Biochemist: The target is a DUF4397 domain-containing protein from Lachnospiraceae, possibly just one domain of it: MYPVWGAGGLTSLPTDDTITLQPGYVYAVSYVFLATPEPGNYFQILPFMNGTPRLLYSFTGNAANGRNAAASAFFLTNEALYEPVDLSFSLTYPDTVRNIDISGAVSIYPAAIAVSEEFF

The starting design is an 82-residue minibinder: DDDDDDDSLLIDATGEGAVADALVAIEAFLRSKGVSEARIARRLARASRWFTRAAAYLRRRLPGDPRMYLFFFYRDDDDDDD

Co-folded model of the target and the binder:
Amino acid sequence: MYPVWGAGGLTSLPTDDTITLQPGYVYAVSYVFLATPEPGNYFQILPFMNGTPRLLYSFTGNAANGRNAAASAFFLTNEALYEPVDLSFSLTYPDTVRNIDISGAVSIYPAAIAVSEEFF
Amino acid sequence: DDDDDDDSLLIDATGEGAVADALVAIEAFLRSKGVSEARIARRLARASRWFTRAAAYLRRRLPGDPRMYLFFFYRDDDDDDD
Repeated sequence: MYPVWGAGGLTSLPTDDTITLQPGYVYAVSYVFLATPEPGNYFQILPFMNGTPRLLYSFTGNAANGRNAAASAFFLTNEALYEPVDLSFSLTYPDTVRNIDISGAVSIYPAAIAVSEEFF
Repeated sequence: DDDDDDDSLLIDATGEGAVADALVAIEAFLRSKGVSEARIARRLARASRWFTRAAAYLRRRLPGDPRMYLFFFYRDDDDDDD
């Protein structure tokens, strides 16, 4: 369903770019993606966890009258408390985008240990 | 893999010098795809500025050495004469 939205979008990068979050933690995830869609266009970043889209963490970068657009987010996730999570990102942009460069960075930090909630 | 037109790189950028290492990898990747030297230079200059700002921003948000990943992707729909 999602891969057809935007018609020119990507659900994954060609290099099989998944990041595995080992279980047992609450993770802090921060991302920033910078891109050059044509003016008046946009791009969208959508995180997937174990193949499921996470719309709450999805953001869009808009290029108004220039080509520079950015999408960023910071979130905590407990999806990997009890099982590993494969984290990936899809890039989506409309058919009117002909040329685009994207440079992104993602940071991941185990922010809390989930195994002893009764202690606190 | 027949989808070479969707060219991307994921780079584990944890540690010192990661942006410089990413730019070397991106240069080699673009050259292997036959991208002209002028277009390589333009894309590397842009990527250099963006990765440097992005990495600095993300490192300031978290303590210690978080795991860092850099993504690079480009698409040209055939207006490649600059």

How does it sit?

Structural biologist: Its second strand, from Arg67 to Arg75, pairs backbone to backbone with the target strand running from Ile100 to Ile108. Its third helix lies across the neighboring sheet, with Arg43 and Arg46 forming salt bridges to target Asp101. The structures are models, so every effect on binding is a prediction, not a measurement.

Biochemist: The first round is p.Leu62Met + p.Arg75Lys. What do the original residues touch?

Structural biologist: Leu62 meets target Tyr109, and Arg75 meets target Tyr93. The pair scores above the start and becomes the parent sequence. Met62 extends its contacts to target Ala28, Ser30, Phe74, Ser107 and Ile108, while Lys75 hydrogen-bonds to the target's Val97 backbone. Flexible methionine may fill that surface better, though either mutation could be responsible.

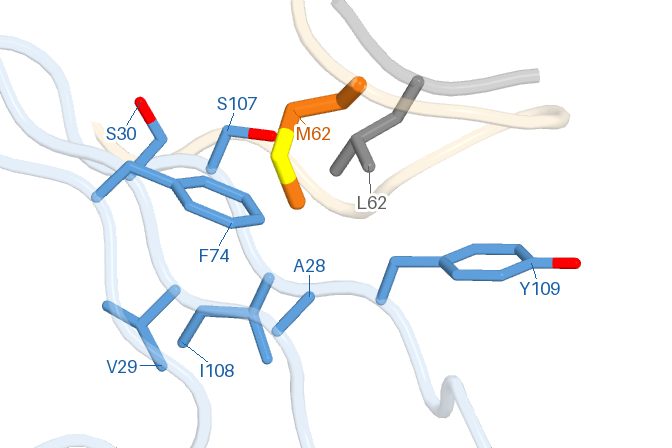
Binder p.Leu62Met near target Ala28, Phe74 and Tyr109, with the old side chain gray, the new one orange and target residues blue. Dashes in these pictures mark polar contacts in a single prediction; the description keeps to bonds found in a majority of the models.

Biochemist: What about p.Arg43Lys + p.Phe73His?

Structural biologist: Arg43 pairs with target Asp101, and Phe73 lies against target Leu91, Tyr93, Ile100 and Ile102. Predicted affinity increases, and both are kept. Lys43 preserves the salt bridge, while His73 gives up Ile100 but hydrogen-bonds to Tyr93. A polar ring plausibly suits a site bordered by a hydroxyl.

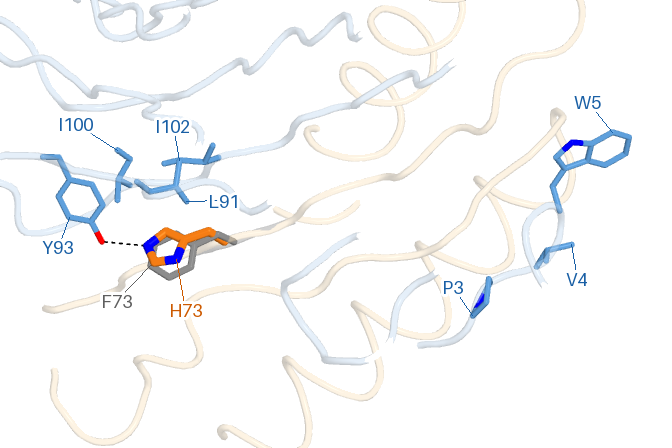
Binder p.Phe73His beside target Leu91, Tyr93 and Ile102.

Biochemist: And p.Tyr69Arg + p.Leu70His?

Structural biologist: Tyr69 hydrogen-bonds to target Thr11 and nestles among Leu13, Ile19 and Ile108; Leu70 covers target Ala105. This variant is far inferior by the score and is dropped. It has no reliable placement, so I can only suspect that charged and polar groups disrupt a largely hydrophobic fit.

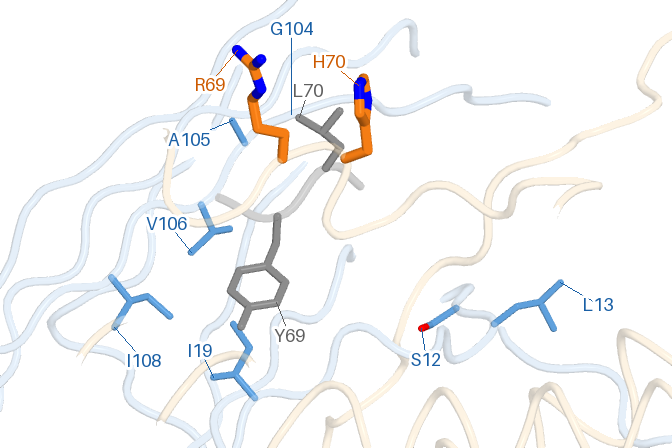
Binder p.Tyr69Arg + p.Leu70His with target Leu13, Ile19, Ala105 and Ile108.

Biochemist: Next is p.Phe71Met + p.Asp82Asn.

Structural biologist: Phe71 touches target Phe33, Leu91 and Gly104, while Asp82 makes no lasting contact. The score is about level, and the parent sequence stays. Met71 retains Phe33 and Leu91 and reaches target Phe89, suggesting that hydrophobic bulk matters more here than a ring.

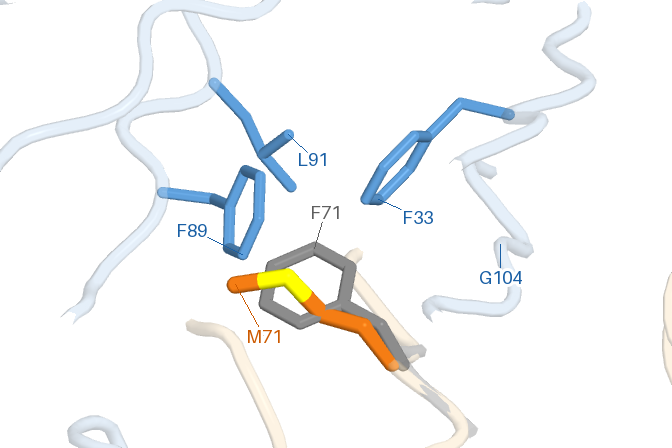
Binder p.Phe71Met among target Phe33, Phe89 and Leu91.

Biochemist: How does p.Tyr69Val + p.Leu70Phe + p.Phe72Leu fare?

Structural biologist: Tyr69 and Leu70 sit as before, and Phe72 grazes target Ile102 and Ser103. Predicted affinity decreases sharply, so the set is discarded. Again the binder cannot be placed reliably. Both replacements of Tyr69 accompany this result, hinting that its ring and hydroxyl anchor the strand, although neither comes alone.

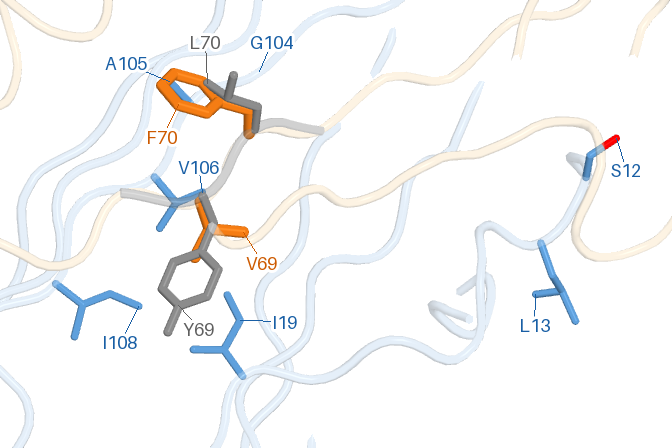
Binder p.Tyr69Val + p.Leu70Phe near target Leu13, Ile19 and Ala105.

Biochemist: What happens with p.Leu10Ile + p.Ala54Arg?

Structural biologist: Binder Leu10 rests against target Leu13, Asp17 and Ile19; Ala54 just brushes target Val32 and Ala105. The pair scores below the parent sequence, which stands. Ile10 keeps only Asp17, and Arg54 presses against Val32 and Ala105. The binder shifts and loses its Arg46 salt bridge, perhaps because arginine crowds the space under the helix.

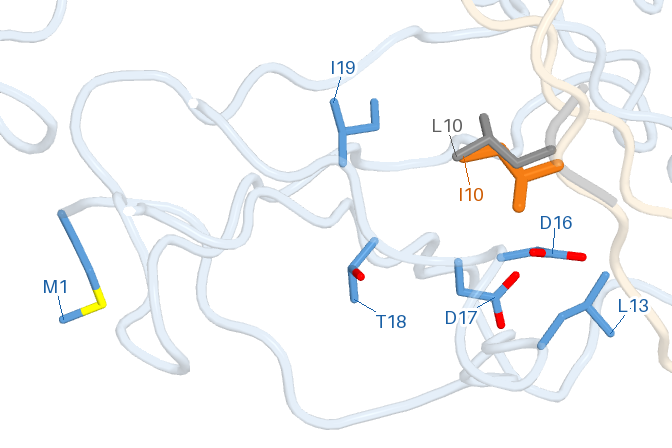
Binder p.Leu10Ile beside target Leu13, Asp17 and Ile19.

Biochemist: And p.Arg67Tyr alone?

Structural biologist: Arg67 offers only backbone pairing with target Ile108. The variant is superior by the score and becomes the parent sequence. Tyr67 keeps that pairing, lies against target Gly8, Leu10, Thr11 and Ile108, and hydrogen-bonds to the Gly8 and Leu10 backbone. The gain belongs to this mutation, probably because ring and hydroxyl together engage the target's loop.

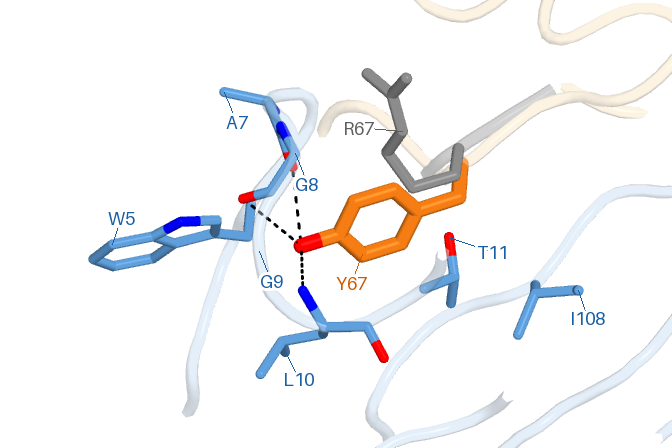
Binder p.Arg67Tyr with target Gly8, Leu10, Thr11 and Ile108.

Biochemist: Then comes p.Leu10Met + p.Pro63Ile.

Structural biologist: Binder Leu10 still meets target Leu13, Asp17 and Ile19, and Pro63 leans on target Tyr109. Predicted affinity decreases, and neither is kept. Met10 trades Asp17 for a backbone bond to target Asp16, while Ile63 scarcely reaches Tyr109. Proline may hold the binder's loop in shape against that ring.

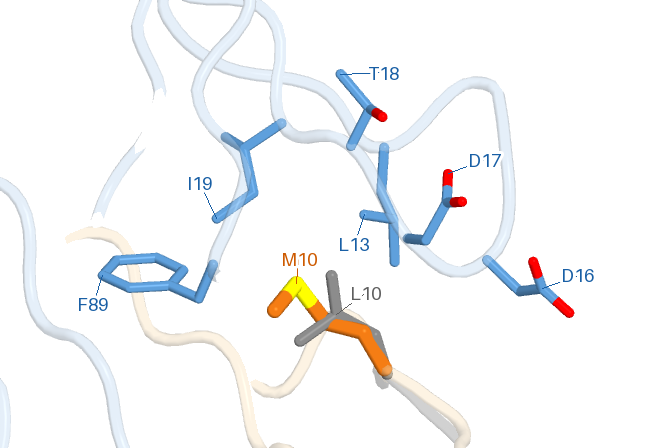
Binder p.Leu10Met near target Leu13, Asp16 and Ile19.

Biochemist: What about p.Leu10Met + p.Trp50Tyr?

Structural biologist: Leu10 is as just described; Trp50 spans target Leu34, Ala35, Thr36 and Ser103. Predicted affinity is essentially unchanged, so the parent sequence remains. Met10 repeats its contacts, and Tyr50 gives up Ala35 and Thr36 but hydrogen-bonds to target Asn68. Methionine seems tolerable, pointing toward Pro63 as the previous round's problem.

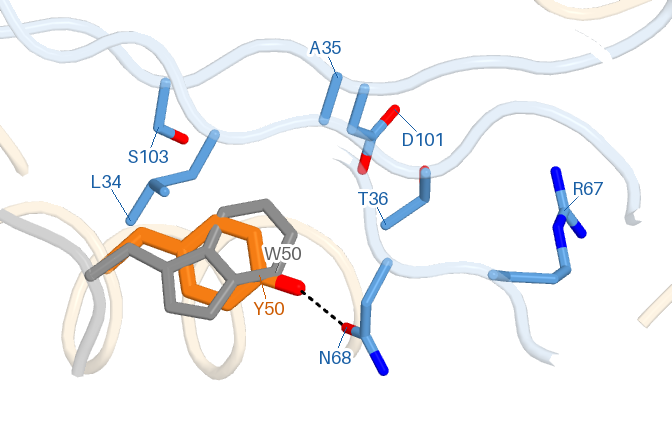
Binder p.Trp50Tyr beside target Leu34, Asn68 and Ser103.

Biochemist: And p.Phe51Arg + p.Lys75Phe?

Structural biologist: Phe51 touches target Ser103; Lys75 lies along target Tyr93 and Arg98 and bonds to the Val97 backbone. The variant scores far below the parent sequence and is dropped. Arg51 makes no stable contact, Phe75 touches target Ile100 but cannot donate lysine's hydrogen bond, and the Arg46 salt bridge disappears. Losses at both sites may add up.

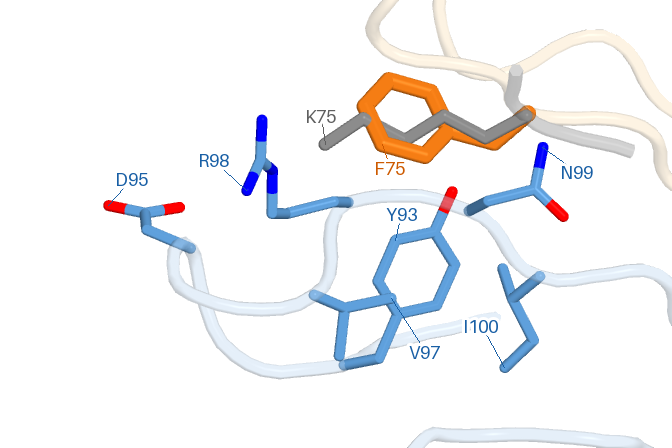
Binder p.Lys75Phe with target Tyr93, Val97 and Arg98.

Biochemist: Where does p.Leu58Lys + p.Asp78Asn lead?

Structural biologist: Leu58 sits over target Ser30 to Val32 and Ala105 to Ser107, whereas Asp78 skims target Arg98 and Asn99. Predicted affinity decreases greatly, and both are rejected. Lys58 hardly reaches Ser107, Asn78 loses touch, and binder Pro66 and Met68 leave Ser107. The likely cause is a charge placed on an uncharged patch that leucine fills well.

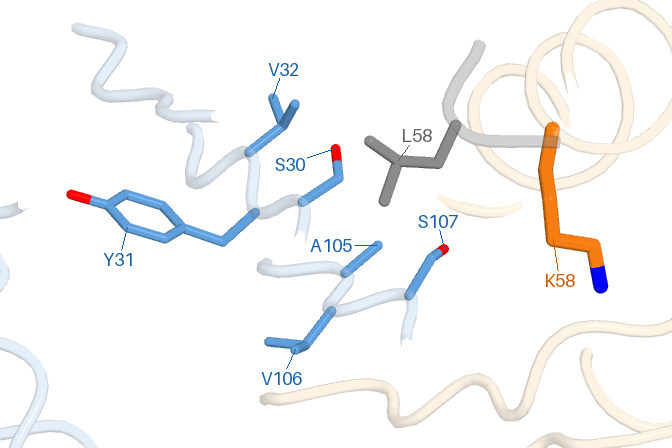
Binder p.Leu58Lys over target Val32, Ala105 and Ser107.

Biochemist: Now take p.Trp50Asn + p.Tyr57Ile + p.Leu70Phe.

Structural biologist: Trp50 covers target Leu34 to Thr36 and Ser103, Tyr57 has no consistent partner, and Leu70 meets target Ala105. This set scores above the parent sequence and replaces it. Asn50 retains Leu34 and Ser103, Ile57 finds target Val32, and Phe70 keeps Ala105. Binder Arg53 also reaches Leu34, and Arg61 hydrogen-bonds to target Ser30. The helix may seat more closely, though credit cannot be divided. Phe70 is evidently acceptable here, strengthening the earlier suspicion about losing Tyr69.

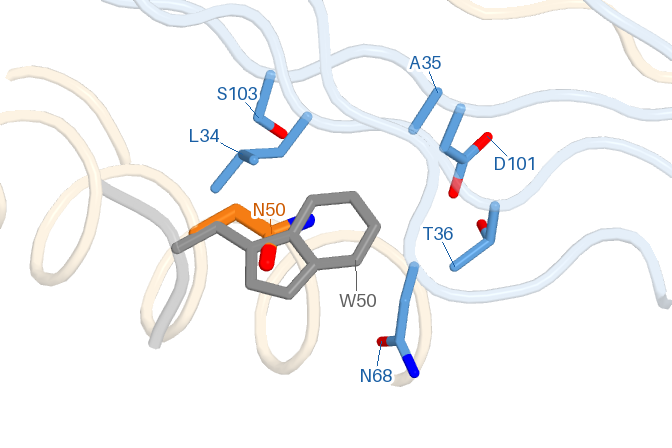
Binder p.Trp50Asn near target Leu34, Thr36 and Ser103.

Biochemist: What of p.Asp12Pro + p.Phe72Val?

Structural biologist: Asp12 only brushes target Leu13, as Phe72 does target Ile102 and Ser103. The pair scores about even and is not adopted. Pro12 settles against Leu13 and Val72 against Ser103, but binder Phe51 and Arg53 lose their contacts with Ser103 and Leu34. Gains and losses may cancel.

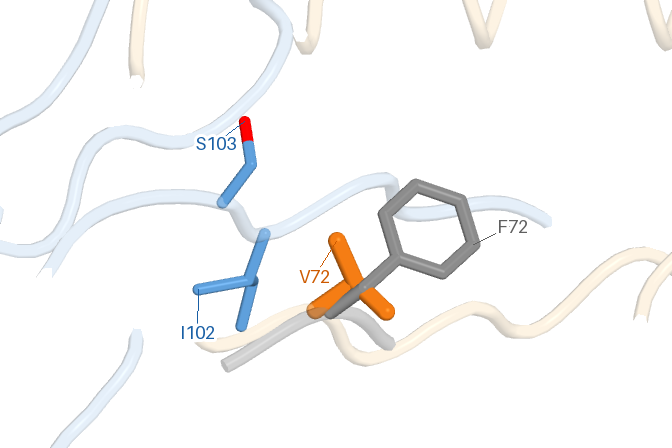
Binder p.Phe72Val beside target Ile102 and Ser103.

Biochemist: And p.Thr14Glu + p.Arg53Glu + p.Tyr74Phe?

Structural biologist: Thr14 has no regular contact, Arg53 touches target Leu34, and binder Tyr74 grazes target Ile100 and Asp101. Predicted affinity holds roughly steady, and the parent sequence stays. Glu14 remains unengaged, Glu53 still touches Leu34, and binder Phe74 meets Asp101. The Leu34 contact apparently needs no positive charge.

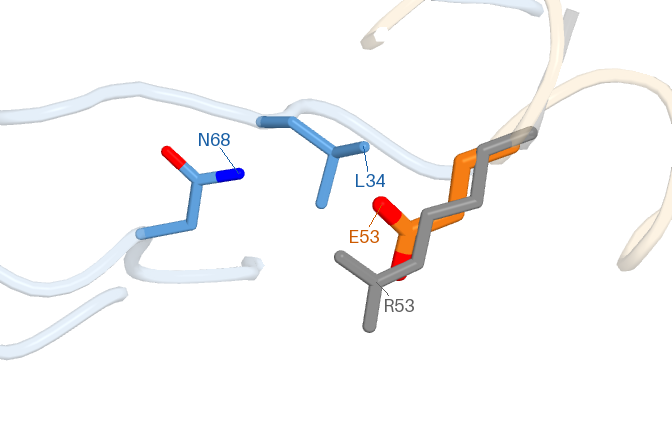
Binder p.Arg53Glu with target Leu34 and Asn68.

Biochemist: How about p.Phe51Gln + p.Pro63Tyr + p.Asp78Leu?

Structural biologist: Phe51 covers target Ser103 and Gly104, Pro63 meets target Tyr109, and Asp78 now has a salt bridge to target Arg98 and a hydrogen bond to Asn99. The set is inferior by the score and is left behind. Gln51 keeps only Ser103, Tyr63 largely misses Tyr109, and Leu78 forms neither polar bond. Any of these losses could contribute.

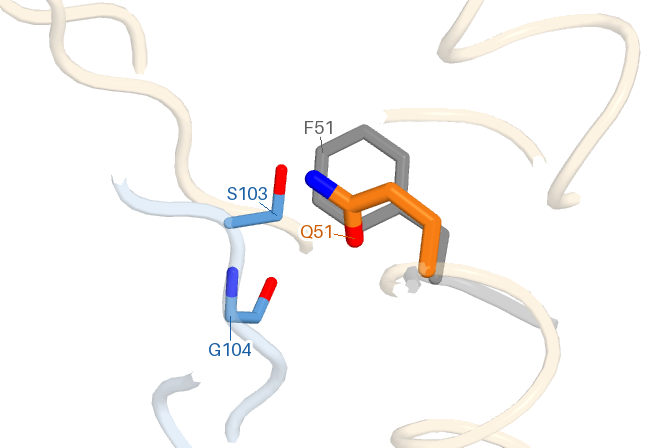
Binder p.Phe51Gln near target Ser103 and Gly104.

Biochemist: What follows from p.Leu10Phe + p.Lys43Glu + p.Phe70Val?

Structural biologist: Binder Leu10 touches target Leu13, Asp16, Asp17 and Ile19, Lys43 pairs with target Asp101, and Phe70 covers target Ala105. Predicted affinity decreases, so none is kept. Phe10 reaches target Phe89 and Val106, but Glu43 puts a negative charge beside Asp101, and Val70 nearly loses Ala105. Repulsion and thinner packing probably outweigh the added contacts.

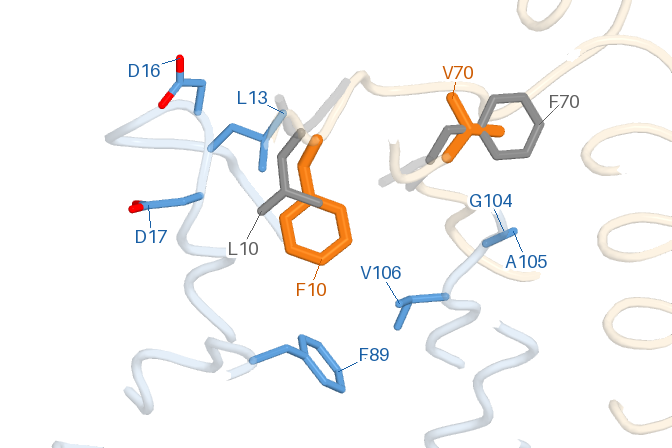
Binder p.Leu10Phe + p.Phe70Val with target Leu13, Phe89, Ala105 and Val106.

Biochemist: And p.Arg53Glu + p.Met62Phe + p.Tyr67Thr?

Structural biologist: Arg53 meets target Leu34, Met62 reaches from target Ala28 to Tyr109, and Tyr67 holds target Leu10, Thr11 and Ile108. This scores below the parent sequence and is discarded. Glu53 loses Leu34 this time, Phe62 keeps broad contact, and Thr67 retains only backbone pairing. Since tyrosine helps there on its own, its removal is the likeliest cause.

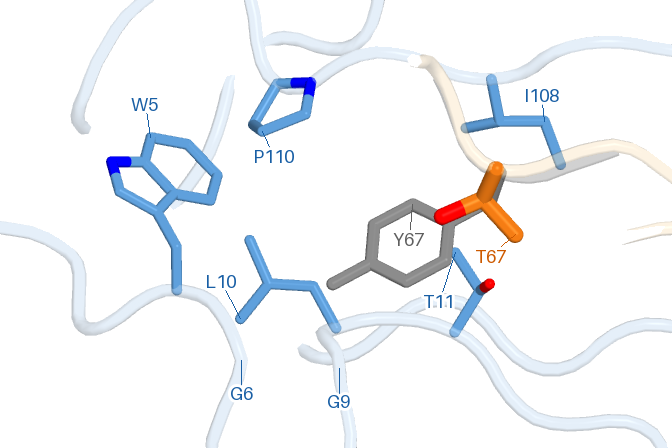
Binder p.Tyr67Thr beside target Leu10, Thr11 and Ile108.

Biochemist: Which design is best overall?

Structural biologist: The one carrying p.Arg43Lys + p.Trp50Asn + p.Tyr57Ile + p.Leu62Met + p.Arg67Tyr + p.Leu70Phe + p.Phe73His + p.Arg75Lys. It scores far above the start, with a confidently predicted interface.

Its sequence is: DDDDDDDSLLIDATGEGAVADALVAIEAFLRSKGVSEARIARKLARASRNFTRAAAILRRRMPGDPYMYFFFHYKDDDDDDD

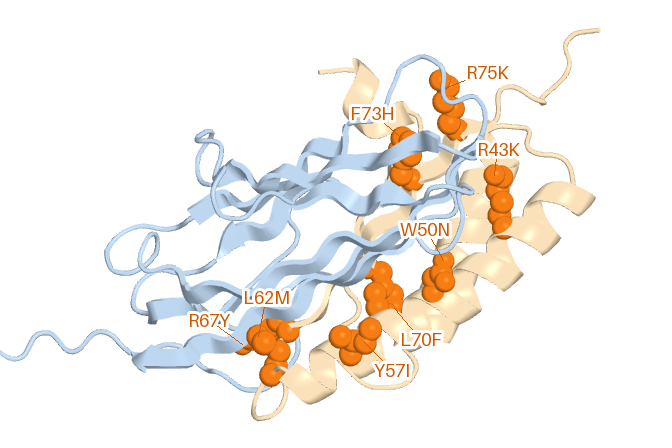
The final complex, with the target pale blue, the binder pale orange and side chains that differ from the start as orange spheres.

Biochemist: So what does this target want from a binder?

Structural biologist: The predictions favor a strand paired along target Ile100 to Ile108. On that binder strand, they favor tyrosines at 67 and 69 for packing and hydrogen bonding, sizable hydrophobic residues at 70 and 71, and hydrogen-bonding His73 and Lys75 near target Tyr93 and Val97. Over the sheet, they favor nonpolar Phe51, Ile57, Leu58 and Met62, with Pro63 against target Tyr109. Positive binder residues at 43 and 46 complement target Asp101, while position 50 accepts varied sizes.

They disfavor losing either tyrosine, putting charge at binder 51 or 58, crowding position 54, or facing target Asp101 with an acid at 43. Only the Tyr67 gain comes from an isolated mutation; the other preferences are inferred from combinations.